# Reading a minibinder interface, one mutation at a time

An arginine on a loop of the target, a RibD C-terminal domain protein from Bacteroidales, meets side chains from two helices of a 90-residue minibinder. Around it lie more arginines and a pair of phenylalanines. Every structure and outcome here is computed, and nothing is measured.

Target sequence: MATVQILAFITLDGYLAHRTTFPDLWGHPEKYGITRIREDALSRLDPEVSFISLTEWKRGHSGVYLAEATPETLPFTDSLLRFRMADELVLYILPCFQGEGSRLFEGSPDPSTWKLAGTRCFRGDVCRLHYRRVPGG

Starting binder: DVELLDRIRGLLGAAHQEVGPRPDVERALEAYSRLNAARNDPEAALKAAEEFLRALGEIPPTSEKLRKILELIREAAEELIKIYEERARQ

The predicted pose of the binder on its target:
């Protein structure tokens, strides 16, 4: 089964982090494990993909398909969460309050249960959480 | 049956993409939520699945793509009903 993985960088108050926040992270993604996540994915998921195609694709393939959450892709990532198309969630938590911006989870995600699959701390008080969706839940 | 529930949710997403937010699609999503919540009680799940199929049937198949999506959802829901009927007899 193919795995749809959402990658997001959020502040303590839940906003998608501006690129001006923590420039070391954006300038050195390899030091935060970001480069490996991007390289381990077979492909970036096209935000224009139809869910009928994606449903069939997931059943017929394997590997990780990466959807990076940005303000520009929020409608797509909200839909992935609303309709149970997302299988994994990789959240980088940045140690700041931003006070404004786009929020990752405002699109009324499907009520669902997620299992913590991993955590890792990086320099600069950055934390990564890795969740997997519990099927049906 | 958990995989069928997930598949139905994804296919409802495909229908939502095709026609946008509409009261008939939203009613089917609400019926789906009741079905999903009832999944561990076979008699309640069977009734909720039948209610879901009725809500699904109220969505007019206004395009060939939508017709195919609705057919796939119906087929998955009918498989669920067979599972819940079997469990209700046990």
């Amino acid at each position: 089964m193919a795995t749809v993985q959402i990658l997001a960088f959020i502040t303590l108050d839940g906003y998608l982090a501006h690129r001006t926040t923590f420039p070391d992270l954006w300038g050195h993604p390899e030091k935060y494990g970001i480069t490996r996540i991007r390289e381990d994915a077979l492909s970036r998921l096209d935000p224009e993909v139809s869910f009928i195609s994606l449903t069939e694709w997931k059943r017929g393939h394997s590997g990780v398909y990466l959807a990076e959450a940005t303000p520009e892709t929020l409608p797509f990532t909200d839909s992935l969460l609303r309709f149970r198309m997302a299988d994994e969630l990789v959240l980088y938590i940045l140690p700041c309050f931003q006070g404004e911006g786009s929020r990752l989870f405002e699109g009324s995600p499907d009520p669902s249960t997620w299992k913590l699959a991993g955590t890792r701390c990086f320099r600069g008080d950055v934390c990564r959480l890795h969740y997997r969706r519990v099927p049906g839940g | 049956d958990v995989e069928l529930l997930d598949r139905i949710r994804g296919l409802l997403g495909a229908a939502h993409q095709e026609v946008g937010p509409r009261p008939d699609v939203e009613r089917a999503l609400e019926a789906y939520s009741r079905l999903n919540a009832a999944r561990n009680d076979p008699e309640a799940a069977l009734k909720a699945a039948e209610e879901f199929l009725r809500a699904l049937g109220e969505i007019p198949p206004t395009s060939e793509k939508l017709r195919k999506i609705l057919e796939l959802i119906r087929e998955a829901a009918e498989e669920l009903i067979k599972i819940y009927e079997e469990r209700a007899r046990q």

That arginine is the target's Arg84, and the binder's Asp6, Arg9, Tyr32 and Asn36 all contact it. Each design mutates the current lead, meaning the best binder so far, and is compared with it. We begin with the starting binder as lead.

## 1. Val2Ile and Tyr32Phe

Here's the takeaway for Val2Ile with Tyr32Phe: predicted binding holds about steady, and the lead is unchanged. In helix 1, Ile2 keeps valine's contact with the target's Pro135 but not with Gly136. In helix 2, Phe32 lacks the hydroxyl that hydrogen-bonded to the target's Arg84, and the binder's Arg9 also packs less against the target's Asp110. That hydrogen bond seems dispensable, although the mutations could offset each other.

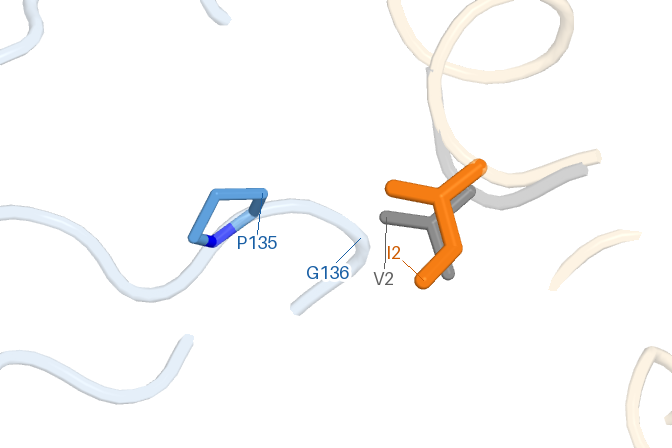
Val2Ile beside the target's Pro135 and Gly136, with the old side chain gray, the new one orange and target residues blue. Here and below, any dashes link polar atoms that lie close in one sampled model; a bond that most other predictions lack is treated as absent in the text.

## 2. Arg9Lys and Leu29Lys

With the current lead as the baseline, Arg9Lys plus Leu29Lys sharply lowers predicted affinity. The variant cannot be placed reliably on the target. Arg9 had hydrogen-bonded to the target's Arg82 backbone and formed a salt bridge with Asp110, and both replaced residues lay against the target's Phe83. Lysine lacks arginine's flat, multi-donor tip and is a charged substitute for leucine, so either mutation could be responsible.

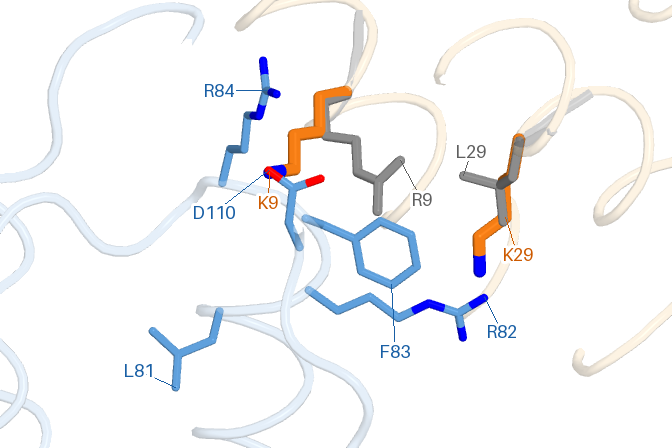
Arg9Lys and Leu29Lys laid onto the earlier design's pose, with the target's Leu81, Arg82, Phe83, Arg84 and Asp110.

## 3. Asp6Glu and Ala14Gly

The Asp6Glu, Ala14Gly variant is expected to bind the target worse. Its placement is uncertain, so only the old contacts guide us. Asp6 pairs with the target's Arg84 and Arg133, and a longer acid may overshoot them. Ala14 rests against the target's Phe51 and Ile52, and glycine removes that methyl group while tending to loosen a helix.

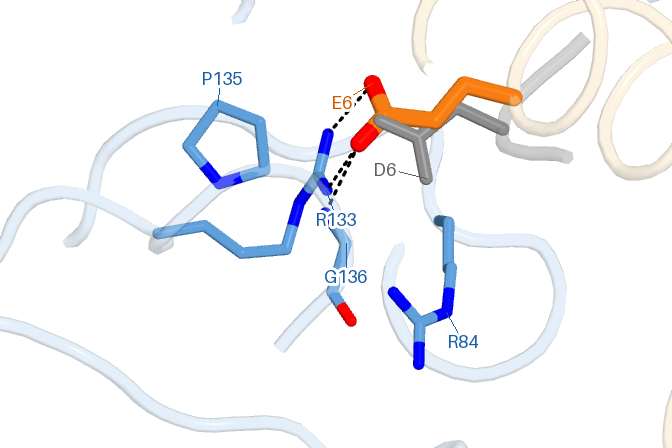
Asp6Glu with the target's Arg84, Arg133, Pro135 and Gly136.

## 4. Arg7Tyr and Gly10Ser

For Arg7Tyr with Gly10Ser, predicted binding improves greatly. Arg7 held a positive charge near the target's Arg59, whereas Tyr7 lies against Thr55 and Arg59 and hydrogen-bonds to Glu56. One helical turn along, Gly10 hardly reached the target, while Ser10 hydrogen-bonds to its Thr55 and contacts Met85. Relieving repulsion and filling a gap could both contribute. Both mutations carry forward in the new lead.

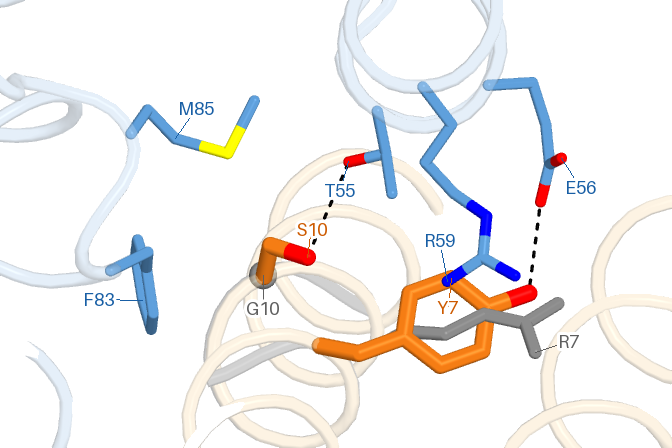
Gly10Ser and Arg7Tyr with the target's Thr55, Glu56, Arg59, Phe83 and Met85.

## 5. Ser33Gln

Against the current lead, Ser33Gln lowers predicted affinity by a wide margin and is dropped. Neither side chain at this helix 2 position touches the target consistently, so the contacts do not explain the loss.

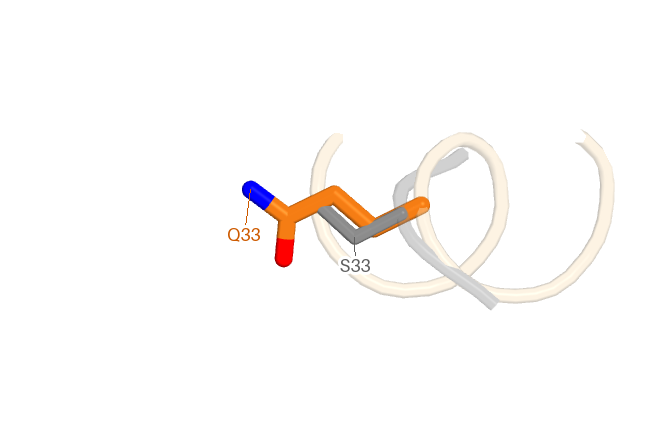
Ser33Gln, with no target residue close enough to be drawn.

## 6. Val2Ile and Asp6Asn

So here's the deal with the Val2Ile, Asp6Asn variant: it is predicted to bind far worse. Ile2 preserves valine's contacts with the target's Pro135 and Gly136. Neutral Asn6 hydrogen-bonds to the target's Arg84 but gives up the salt bridges to Arg84 and Arg133 and the bond to the Gly136 backbone. The binder's Arg9 now sits near the like charge of Arg84. The missing negative charge is the likelier cause, though it is not tested alone.

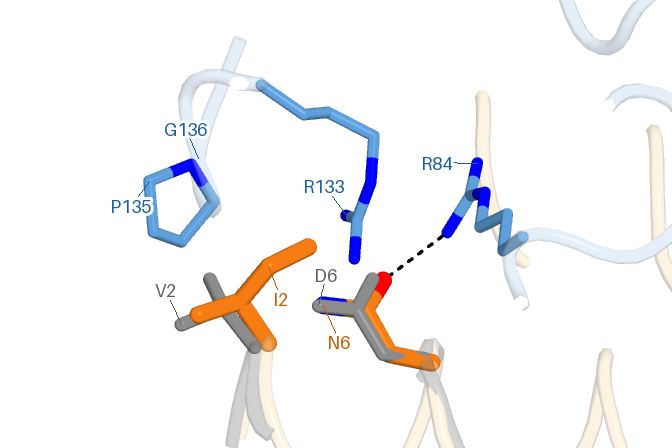
Asp6Asn and Val2Ile with the target's Arg84, Arg133, Pro135 and Gly136.

## 7. Arg9Glu

The takeaway for Arg9Glu is that predicted binding deteriorates severely. No dependable binding mode emerges. An acid might seem a good match for the target's nearby Arg82, but glutamate cannot donate arginine's hydrogen bond to that residue's backbone, and it would repel the target's Asp110. Those specific partners appear to matter more than the general positive charge of the neighborhood.

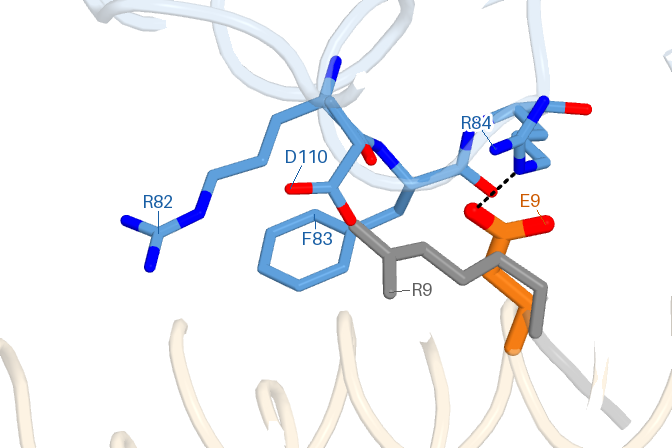
Arg9Glu with the target's Arg82, Phe83, Arg84 and Asp110.

## 8. Leu12Val and Asn36Trp

Relative to the current lead, Leu12Val plus Asn36Trp lowers computed affinity. Position 12 only grazes the target's Phe83 with either side chain. Trp36 presses against the target's Arg84 and Gly136, which Asn36 scarcely reaches in this lead, but the binder's Asp6 loses its hydrogen bond to the Gly136 backbone. The ring may crowd that loop, or valine may suit the helix less well than leucine.

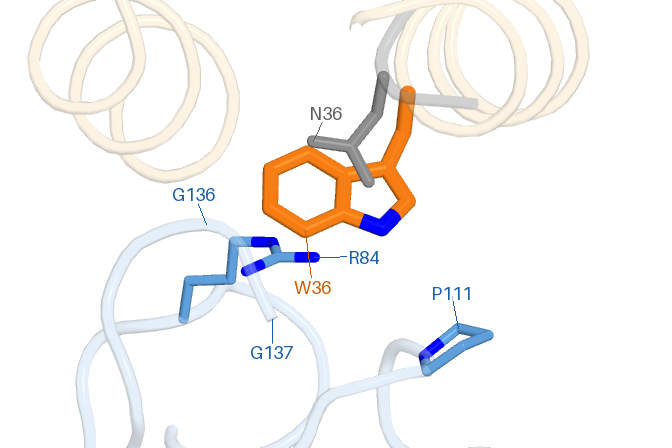
Asn36Trp with the target's Arg84, Pro111, Gly136 and Gly137.

## 9. Leu12Arg

The Leu12Arg variant is expected to bind much worse. It has no trustworthy placement on the target. Since Leu12 merely brushes the target's Phe83, lost contact explains little. Arginine may disturb the binder's own packing or add unwelcome charge near the target's Arg82.

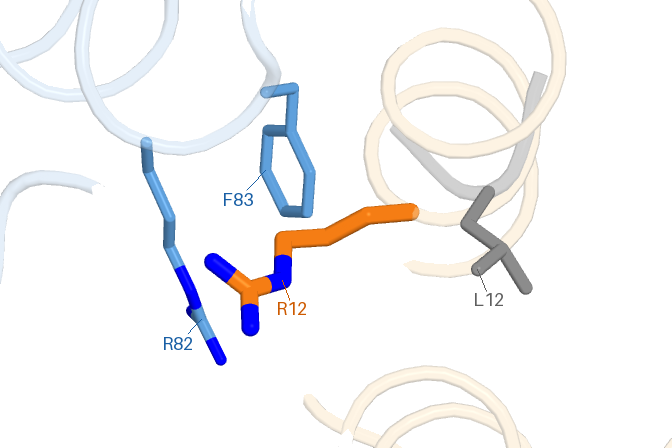
Leu12Arg laid onto the earlier design's pose, with the target's Arg82 and Phe83.

## 10. Val2Leu and Gln17Val

With Val2Leu and Gln17Val, predicted binding deteriorates sharply. The variant's position on the target is unresolved. Val2 had rested on the target's Pro135 and Gly136, while Gln17, far along helix 1, hydrogen-bonded to the backbone of the target's Val49 and Phe51. Valine's side chain cannot make those bonds, a plausible cause, though Leu2 may share the blame.

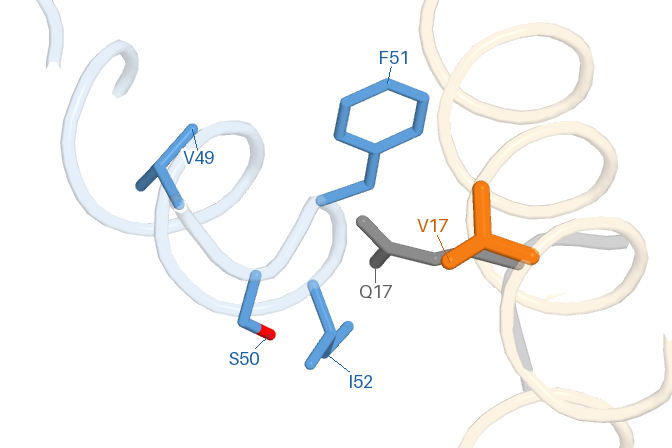
Gln17Val laid onto the earlier design's pose, with the target's Val49, Ser50, Phe51 and Ile52.

## 11. Leu11Tyr

Taking the current lead as the baseline, Leu11Tyr greatly lowers predicted affinity. Tyr11 settles against the target's Ile52 and Thr55, which leucine only skimmed, but the binder's Tyr7 loses its contact with Thr55. The larger ring seems to gain surface at its neighbor's expense, a reminder to check the whole interface after any mutation.

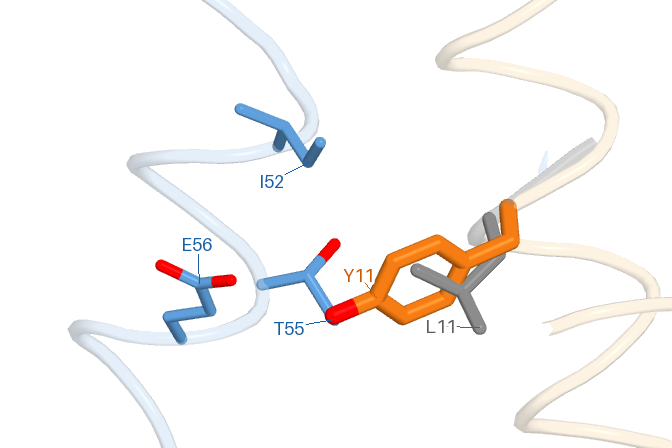
Leu11Tyr with the target's Ile52, Thr55 and Glu56.

## 12. Tyr32Trp

Here's the deal with the Tyr32Trp variant: it is predicted to bind far better. Tyrosine's hydrogen bond to the target's Arg84 gives way to packing by the tryptophan ring, and the binder's Leu11 gains contact with the target's Thr55. A broad, electron-rich indole is a good partner for arginine, which may explain why it succeeds where the smaller phenylalanine of design 1 hardly reaches Arg84. Trp32 joins Tyr7 and Ser10 in the new lead.

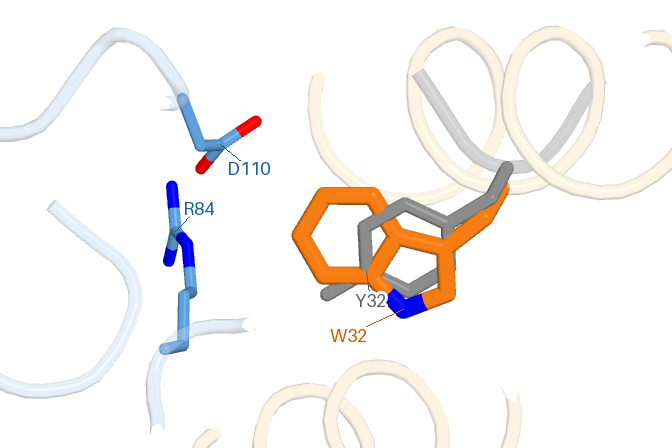
Tyr32Trp with the target's Arg84 and Asp110.

## 13. Tyr7Glu and Leu29Ser

For Tyr7Glu with Leu29Ser, predicted binding falls steeply. Glu7 trades tyrosine's packing for a salt bridge with the target's Arg59, and Ser29 no longer reaches the target's Phe83. The binder's Ser10 gains a bond to the Phe83 backbone, but its hydrogen bond to the target's Thr55 disappears, as does Leu11's contact there and Arg9's packing against the target's Asp110. The new charge pair apparently cannot repay these combined losses.

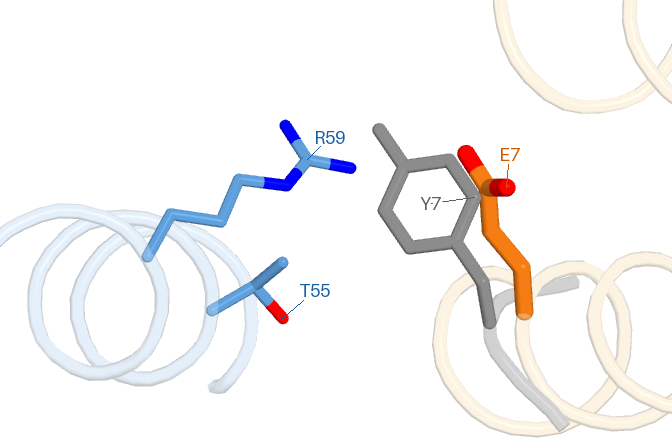
Tyr7Glu with the target's Thr55 and Arg59.

## 14. Leu11Tyr and Ala14Asp

Compared with the current lead, Leu11Tyr plus Ala14Asp lowers predicted affinity drastically. The modelled complex is too uncertain to read. Tyr11 replaces a leucine lying against the target's Thr55, and Asp14 would put a charge against its nonpolar Phe51 and Ile52. Leu11Tyr is damaging alone in design 11, so the aspartate's share is unknown.

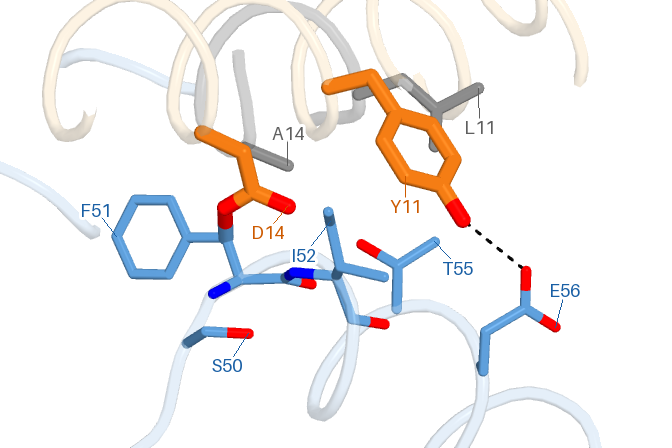
Ala14Asp and Leu11Tyr with the target's Ser50, Phe51, Ile52, Thr55 and Glu56.

## 15. Tyr7Arg

The Tyr7Arg variant is expected to bind worse. Restoring the original arginine removes the ring from the target's Thr55 and Arg59 and returns a like charge beside Arg59. The binder's Ser10 bonds to the target's Phe83 backbone but loses its hydrogen bond to Thr55, and the binder's Leu11 loses its hold there too. This single reversion shows that Tyr7 contributes in its own right, perhaps partly by keeping its neighbors seated.

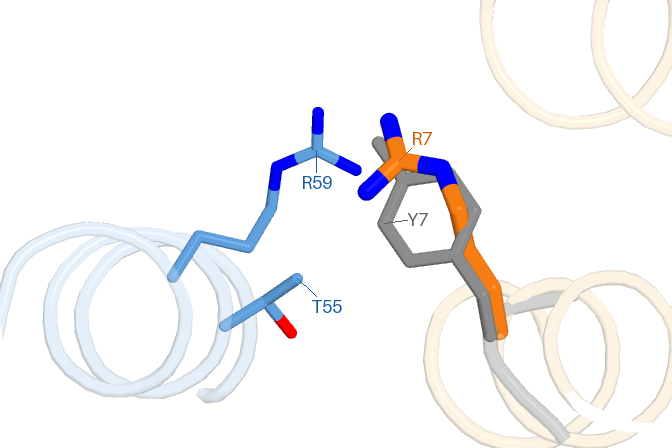
Tyr7Arg with the target's Thr55 and Arg59.

## 16. Ser10Asn and Leu11Ser

Here's the takeaway for Ser10Asn with Leu11Ser: predicted binding deteriorates. Asn10 bonds to the backbone of the target's Phe83 and Arg84 and touches Met85, but abandons serine's hydrogen bond to Thr55. Ser11 makes no lasting contact, and the binder's Asp6 loses its bond to the target's Gly136. Both mutations let go of Thr55, which may account for the decline.

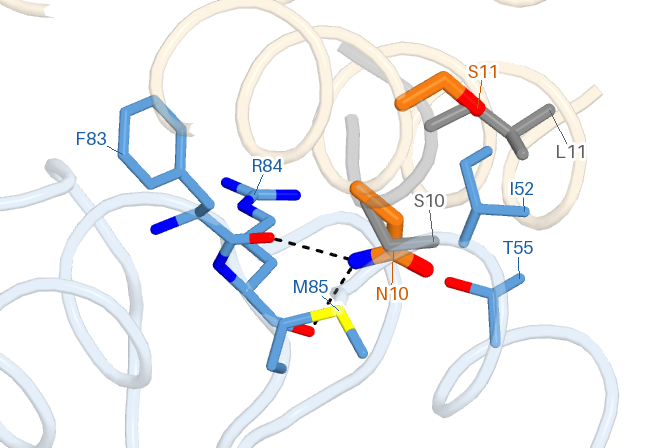
Ser10Asn and Leu11Ser with the target's Ile52, Thr55, Phe83, Arg84 and Met85.

## 17. Ile69Gln

With the current lead as the baseline, Ile69Gln strongly lowers computed affinity. In helix 4, Gln69 still meets the target's Ile52, as isoleucine did, but offers it a more polar surface. The binder's Tyr7, Ser10 and Leu11 each lose an interaction with the target's Thr55, suggesting that Ile69 helps position helix 1.

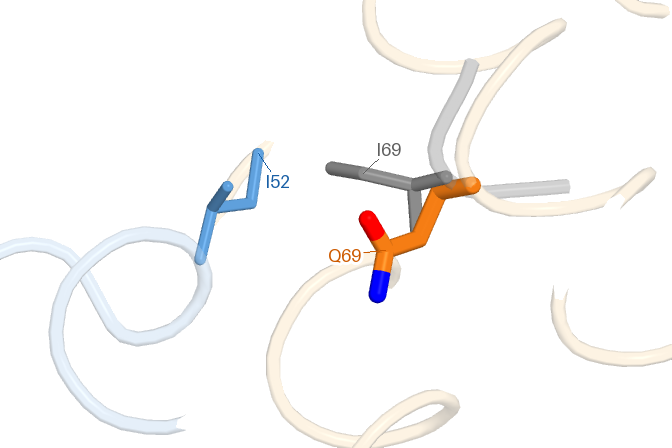
Ile69Gln with the target's Ile52.

## 18. Ala14Lys

The Ala14Lys variant is predicted to bind the target far worse. It finds no convincing docked arrangement. Alanine's methyl group fits against the target's Phe51 and Ile52, where a long, charged side chain probably has neither room nor a partner. The glycine and aspartate results fit a preference for a small nonpolar group, although each comes with a second mutation.

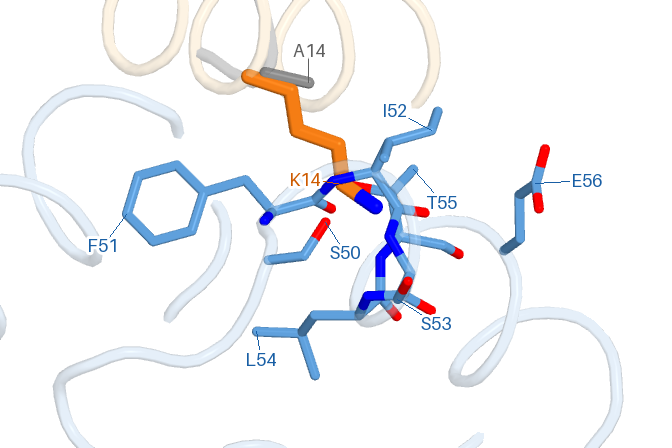
Ala14Lys laid onto the earlier design's pose, with the target's Ser50, Phe51, Ile52, Ser53, Leu54, Thr55 and Glu56.

## 19. Ser10Ala and Lys65Ala

For Ser10Ala with Lys65Ala, predicted binding weakens. Ala10 touches the target's Met85 but has no hydroxyl for Thr55. In helix 4, Ala65 gives up lysine's faint contact with the target's Ser50 and Ile52. The binder's Leu11 and Ile69 also disengage from Thr55 and Ile52, respectively. The missing hydroxyl is a reasonable suspect, but the two mutations cannot be separated.

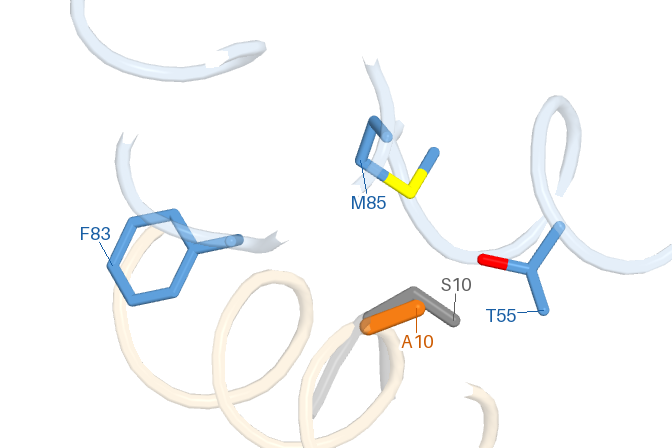
Ser10Ala with the target's Thr55, Phe83 and Met85.

## What this target wants from a binder

The best binder is design 12, carrying Arg7Tyr, Gly10Ser and Tyr32Trp. It is predicted to bind far better than the start, and its interface is modelled with confidence.

Final binder: DVELLDYIRSLLGAAHQEVGPRPDVERALEAWSRLNAARNDPEAALKAAEEFLRALGEIPPTSEKLRKILELIREAAEELIKIYEERARQ

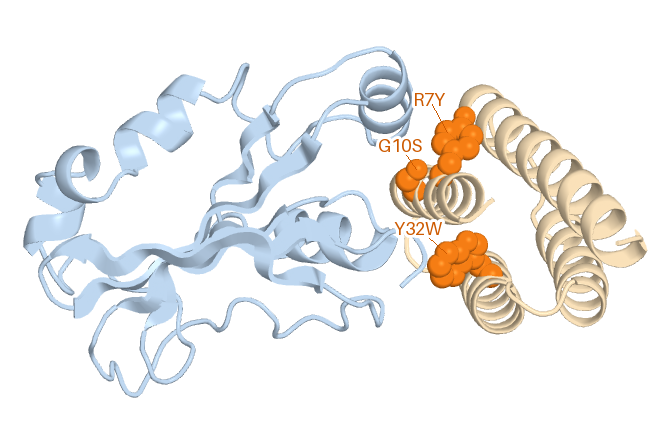
The whole final complex, with the target pale blue, the binder pale orange and the side chains that differ from the start as orange spheres.

Around the target's Arg84, the predictions favor tryptophan at binder position 32, a short acid at 6 that also reaches Arg133, and arginine at 9 to engage Asp110 and the Arg82 backbone. Around the target's Thr55, they favor tyrosine at 7, a small hydroxyl at 10 and leucine at 11. The target's nonpolar Phe51, Ile52 and Phe83 appear best served by the binder's Ala14, Ile69 and Leu29, with Gln17 bonding to nearby backbone. The evidence for positions 6, 10, 17 and 29 comes only from paired mutations.

The predictions argue against an acid at binder position 9, positive charge at 7, 12 or 14, a bulky ring at 11 and a polar replacement at 69. They also favor keeping Ser33, for reasons the contacts leave open. Above all, they discourage adding a new contact at the cost of those already made with the target's Thr55 or Gly136.